A proline set in a β-strand marks the binding site on this target, a NUDIX domain-containing protein from Streptosporangiaceae. Around it lie leucines and valines, interspersed with acidic and basic residues. The binder is a helical minibinder of 72 residues.

Target sequence: MCGVTTPDGSKAVRTRRGARIVLLDQDDRILLIRHRDDGAIVVPGFPVRELFWVPPGGGLKEDEDFVQAARRELLEETGLTEVEWGPCLWTLDADVRWSGEPVHMHERYFLALMRGTPAITRAYLEPGEQQAIIDHRWWSLAELVAAETTETLRPVGLPELLADVLALGGVRQAGRVPFVRRSPRPGLAASRPVSGRAAGRRRRARAATA

Starting binder sequence: MRTDAEFIEAILEVLRRAGASERELRFMARFQERLREETDDEEFAEILRDYASTMDPDAAEAYLRVIRRLER

In silico complex, binder last:
Amino acid sequence: MCGVTTPDGSKAVRTRRGARIVLLDQDDRILLIRHRDDGAIVVPGFPVRELFWVPPGGGLKEDEDFVQAARRELLEETGLTEVEWGPCLWTLDADVRWSGEPVHMHERYFLALMRGTPAITRAYLEPGEQQAIIDHRWWSLAELVAAETTETLRPVGLPELLADVLALGGVRQAGRVPFVRRSPRPGLAASRPVSGRAAGRRRRARAATA
Amino acid sequence: MRTDAEFIEAILEVLRRAGASERELRFMARFQERLREETDDEEFAEILRDYASTMDPDAAEAYLRVIRRLER
């Protein structure tokens, strides 16, 4: 399907940065979009599926920071601008094959809370995205848990991650999972525990500046 | 932990003046408490600093001023 090409022909492993939005409506449902999986991105140990559900989002453009990308992607994929932005909830780090090339993906997930019930629109999608994004749906936590065995949900472990977020709202049972900017990494055979490495890099940098 | 509570409340007050809903304030209060438990002072401040990009300029300035003041 996807061609071959890296822009520079180099064998260096690139980091592709992305931003995603954990958008909650007033009933604590999360918005997911349904994507076609054309096999361009392959995660070792995880089969390619025809369709999957994922929070809105995408890759950073040149000269964007993560929050700028999150705002742009939310507008493009949903038409929404009237949300209350929260903090980065977690990160995902994964080593993948993207059109045959090794890529390190780093994604940050930002909380967003809906104000009111504006209509979702896909009018701002670029033409290629209109074919890849085939639907959107608001999911309750219970629906995600029930669907985990029959639907492909991304990131892996999304129901547990959402349960942790909802506990911050004071509505859900507290989990024991740490709530930090950590990669949801269980079940990715090729991924190393990068959250420990990222934390170590940050700690060394903090020590250097202290 | 008095310093942490004062910091959390100062952040919440900036958000409240910027128009944050009670729902967002509740999330931010608990988010800060939980993050505080899992990070040191520098990482806590760094994570909170990134959030400023979501605010209009006046709110971001007030927000970042609180972060700088309490880090020292």

However plausible they appear, all structures and binding effects described here are computed predictions, not measurements. Each variant is compared with the parent, the best design up to that point.

At the start, the binder's second helix lays F27, M28 and F31 across a patch formed by target P87, L111, L168 and F179. Binder S21 and R23 meet target E84 and D28, respectively, while the third helix brings Y51 and T54 against target W85 and its neighbours.

If the binder undergoes E38H/S53M, its complex with the target is predicted to form about as readily. Binder E38, in the second helix, rests on target P178 and F179 and hydrogen-bonds to the backbone of F179 and V180; histidine keeps only the packing against F179. In the third helix, M53 touches target V67 as serine does. The pose shifts and binder D50 loses its salt bridge to target R108, so these polar links appear dispensable or compensated. The parent is retained.

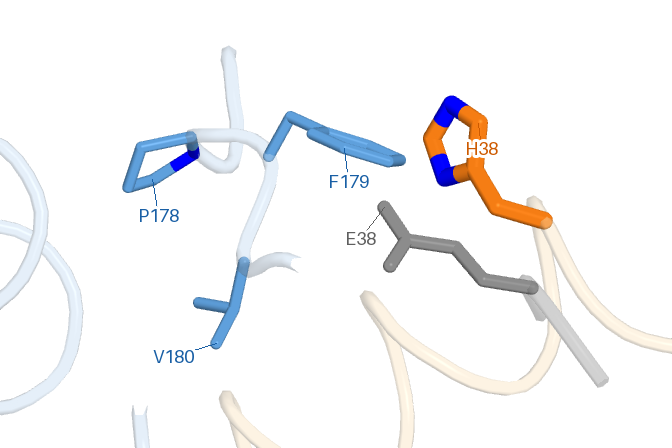
E38H beside target P178, F179 and V180, with the old side chain gray, the new one orange and target residues blue. Each close-up shows one of several predicted models, with close polar atoms joined by dashes; some don't hold up in repeat predictions, and the text doesn't count them.

When A20N/F27I is introduced, the modelled complex is far weaker. Binder loop position 20 only grazes target E84 with either side chain. Binder F27 spans target L111 and L168, whereas isoleucine, in a shifted pose, reaches only L111. The shorter, branched side chain probably covers this hydrophobic surface poorly, although the two edits are not separated.

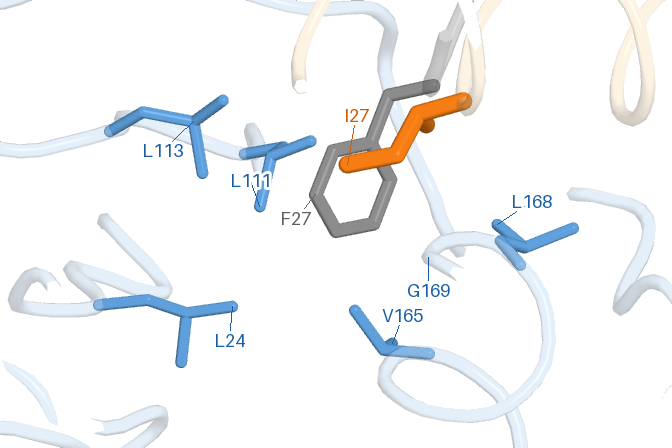
F27I among target L111, L113, V165 and L168.

Owing to F31A/I47A, the complex is expected to weaken greatly. In the parent, F31 lies against target P87, L168 and F179, while I47, in the third helix, has no lasting target contact. The variant cannot be placed reliably on the target. Trimming both residues to methyl groups may cost interface packing, support for the binder's fold, or both.

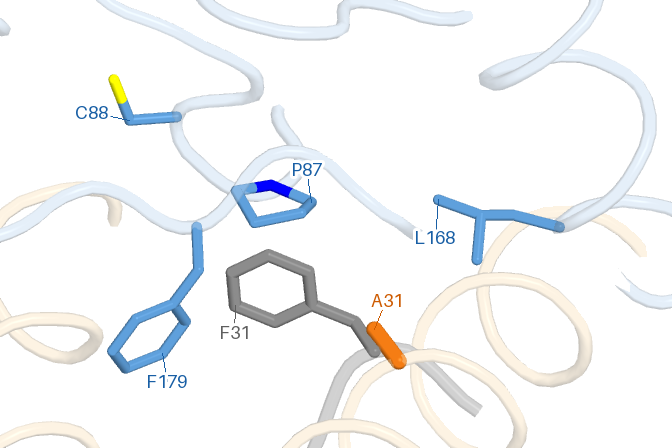
F31A with target P87, C88, L168 and F179.

Per the model, binding after F27L/E38M moves sharply downward relative to the parent. The edits remove the ring that bridges target L111 and L168 and the carboxylate that engages the target backbone at F179 and V180. No dependable pose emerges to show what replaces these contacts. The earlier tolerance of histidine at binder position 38 casts suspicion on F27L, without proving it responsible.

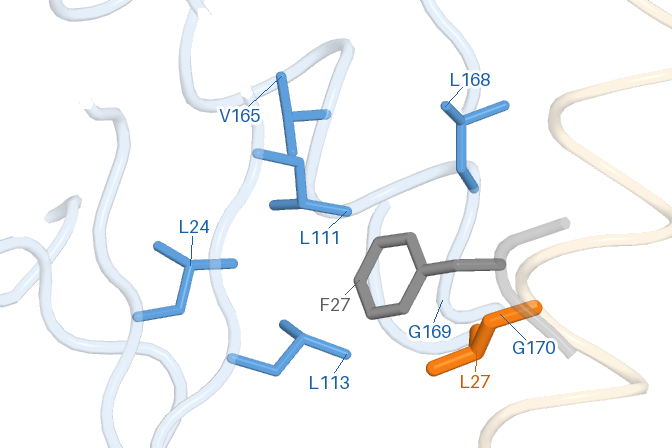
F27L, with the variant laid onto the parent's pose, near target L111, L113 and L168.

If the binder undergoes E38L/E42Y, the complex is expected to form about as readily as before. The pose adjusts, and binder L38 merely brushes target V177, F179 and V180, its side chain unable to make glutamate's hydrogen bonds. Position 42, in the binder's third helix, holds no steady contact before or after. Glutamate again seems optional at position 38, and neither edit is kept.

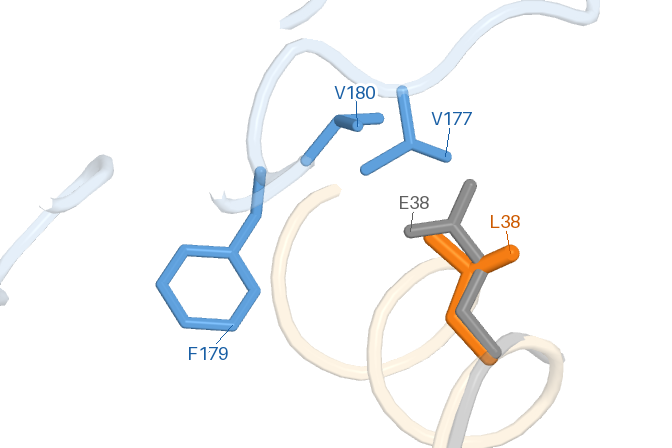
E38L, with the old binder laid onto the new pose, near target V177, F179 and V180.

When E42W is introduced, the predicted complex is essentially no different. Although the pose moves, tryptophan finds no more of a stable partner on the target than glutamate does. A large hydrophobic surface presumably offers little where nothing consistently buries it.

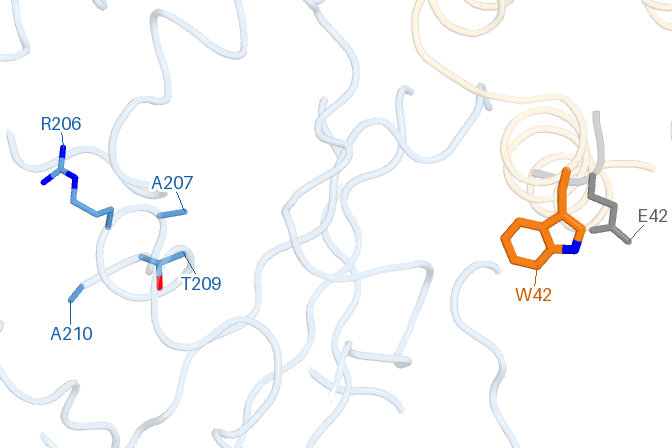
E42W with target R206, A207, T209 and A210.

With P57G, the computed complex stays about as stable as before. Neither residue at this position in the binder's fourth helix engages the target persistently. In the altered pose, binder R30 gains a hydrogen bond to the backbone of target A167, but no net advantage follows and the parent stands.

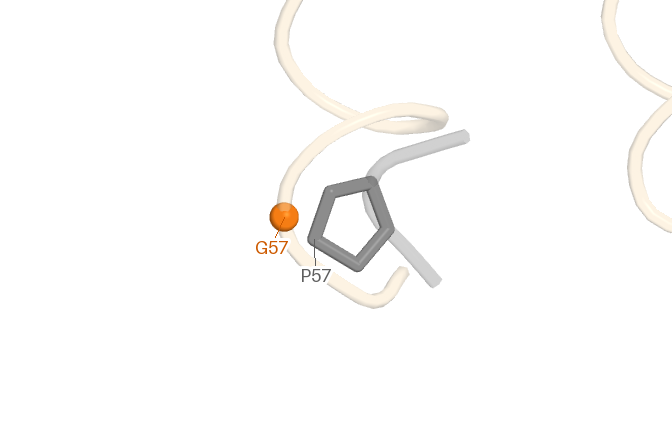
P57G, with no target residue close enough to be drawn.

Modelled binding after S21K/R30E moves steeply downward. In the parent, loop residue S21 hydrogen-bonds to target E84 through both backbone and side chain, and R30 of the second helix leans on target L168. The variant's placement is uncertain. Lysine might seem a natural partner for E84, but it may be unable to reproduce serine's compact geometry; the charge reversal at binder position 30 could equally be at fault.

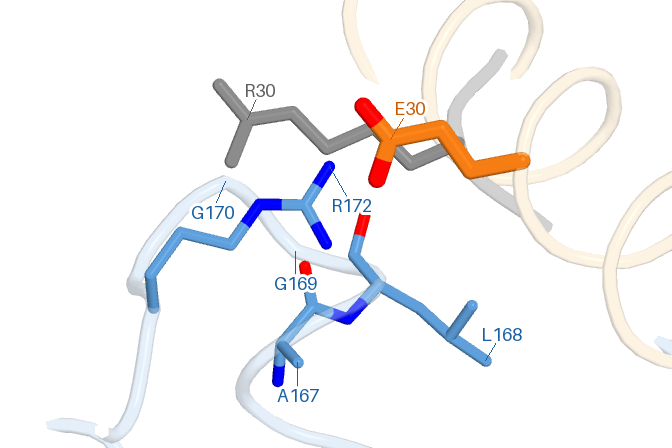
R30E with target A167, L168, G169, G170 and R172.

If the binder undergoes R34Q/E46Q, the complex should, by prediction, form about as readily. Despite a change in pose, glutamine at position 34 of the second helix preserves arginine's packing against target L168 and F179, suggesting that this contact needs no positive charge. Binder position 46, in the third helix, lacks a steady target contact in either form.

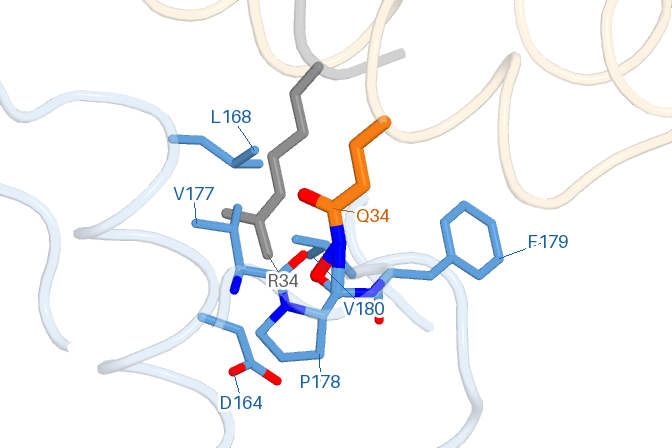
R34Q near target D164, L168 and F179.

When R23N/R34M is introduced, the computed complex is much weaker and has no well-defined arrangement. The parent's R23, early in the second helix, forms a salt bridge with target D28, hydrogen-bonds to the backbone of D25 and lies along L113. Asparagine has neither the reach nor the charge of arginine. Since binder position 34 accepts glutamine, R23N is the likelier cause, though R34M may contribute. The starting design remains the parent.

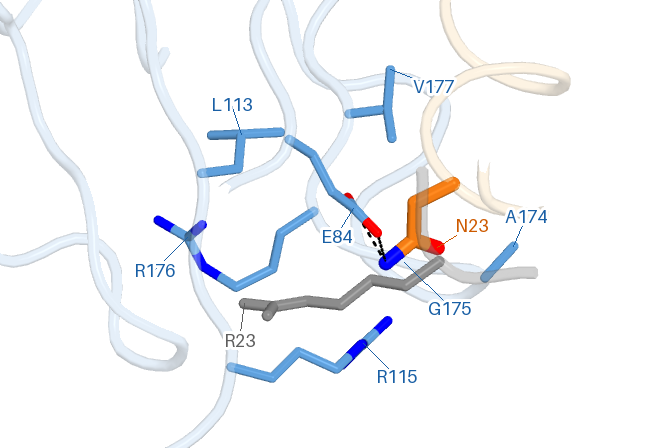
R23N with target E84, L113, R115 and R176.

Owing to Y51F/I67V, the complex is predicted to strengthen, and this variant becomes the parent. Binder F51, in the third helix, keeps a ring against target G86 and P87 but gives up tyrosine's hydrogen bond to the W85 backbone. Position 67, in the binder's fourth helix, makes no sustained target contact with either residue. The pose shifts, and the salt bridge from binder D50 to target R108 disappears. These contact losses do not explain the improvement.

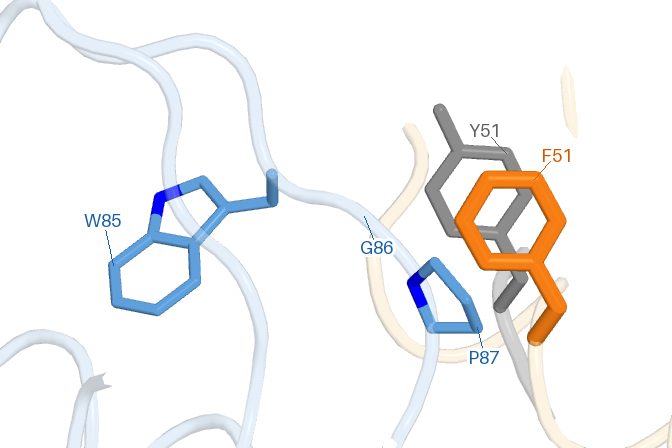
Y51F against target W85, G86 and P87.

Per the model, binding after I11L/F51Y moves upward, and both edits are carried forward. The restored tyrosine covers target G86 and P87 without recovering its hydrogen bond, and position 11, in the binder's first helix, remains without a steady target contact. As the pose changes, binder R30 gains a hydrogen bond to the backbone of target G170, while binder R34 and L35 settle against target V177 and F179, respectively. This parent differs from the start only by I11L/I67V, which may act indirectly by adjusting how the helices pack.

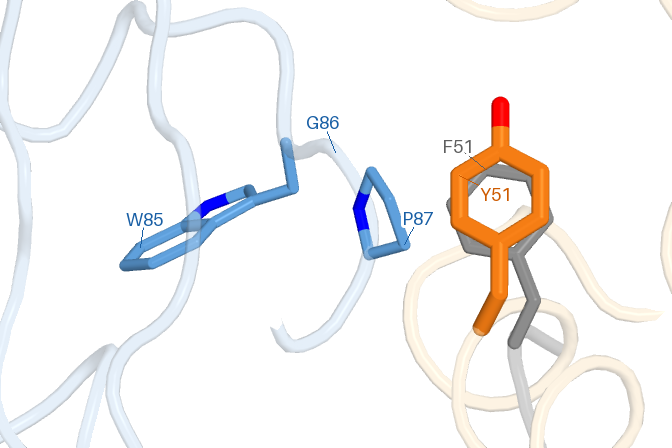
F51Y against target W85, G86 and P87.

If the binder undergoes R23A, the complex is predicted to form far less readily. Alanine forfeits the salt bridge to target D28 and the hydrogen bond to the D25 backbone, and it scarcely reaches L113. This single edit isolates the arginine's importance, although it removes polar and nonpolar contacts together.

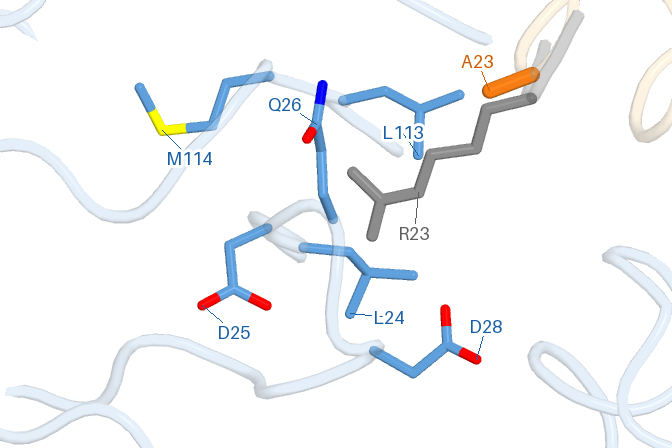
R23A near target D25, D28 and L113.

When R23F is introduced, the modelled complex is far weaker than the parent's. In a shifted pose, the ring meets target L113 and G169 but supplies neither polar link to D25 or D28. Hydrophobic bulk thus appears insufficient, and the need for a long, positively charged hydrogen-bond donor would account for the asparagine, alanine and phenylalanine results alike.

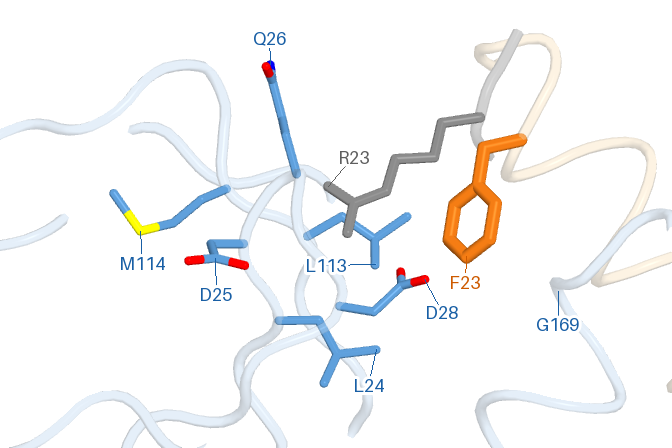
R23F near target D25, D28, L113 and G169.

With T54M, the complex is expected to hold about as well as before. Methionine, in the binder's third helix, retains threonine's contacts with target V67 and W85 and the backbone hydrogen bond to target R71, and it also reaches target F110. The pose moves, however, and binder F31 leaves target F179 while binder R34 loses a hydrogen bond to the backbone of target V177. Gain and loss may cancel, and threonine stays.

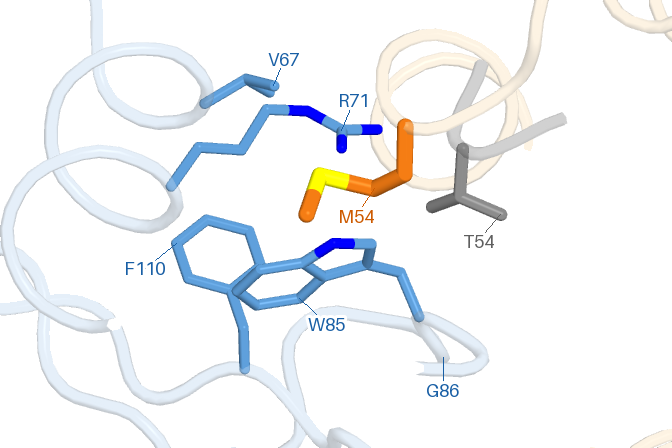
T54M among target V67, R71, W85 and F110.

Computed binding after E24Y moves upward, and the edit is kept. The parent's E24, in the second helix, holds a negative charge close to that of target E84. Tyrosine removes this likely repulsion, extends across target E84, W85, G86 and L113, and hydrogen-bonds to the W85 backbone. In the new pose, binder F27 exchanges target P87, L89 and L111 for L24 and L113, and binder R34 gains a salt bridge to target D164. Charge relief and broader packing probably both contribute.

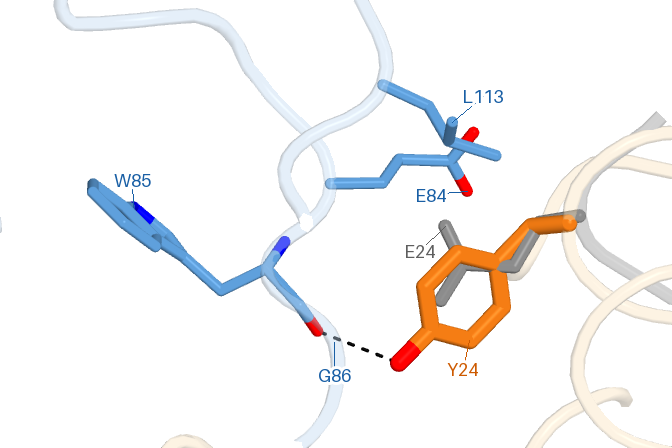
E24Y against target E84, W85, G86 and L113.

The best design overall therefore carries I11L/E24Y/I67V. It is predicted to bind far better than the start, and its interface is modelled with confidence.

Final binder sequence: MRTDAEFIEALLEVLRRAGASERYLRFMARFQERLREETDDEEFAEILRDYASTMDPDAAEAYLRVVRRLER

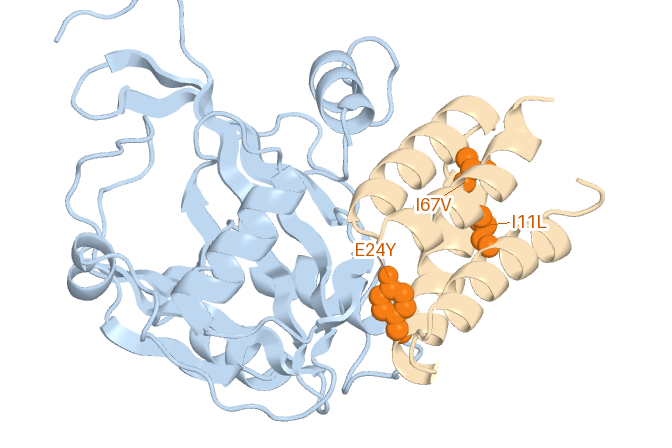
The whole final complex, with the target pale blue, the binder pale orange and the side chains that differ from the start as orange spheres.

For this target, the predictions favor a binder whose second helix joins a charged anchor to an aromatic face. Binder position 23 calls for arginine, directed at target D28 and the D25 backbone, and position 24 does better with tyrosine than with an acid beside target E84. Phenylalanine is favored at binder positions 27 and 31, covering the target's leucine-rich patch and P87, although that evidence comes from paired edits. The same caution applies to retaining binder S21 and R30. On the third helix, either tyrosine or phenylalanine at position 51 suits target G86 and P87, and away from the interface the binder's L11/V67 combination appears helpful.

Binder positions 38, 42, 46, 53, 54 and 57 each accept some substitution without predicted gain, as does position 34 with glutamine. What the predictions argue against is replacing the binder's R23, trading its F27 or F31 ring for a smaller aliphatic side chain, combining S21K with R30E, or setting a like charge against target E84.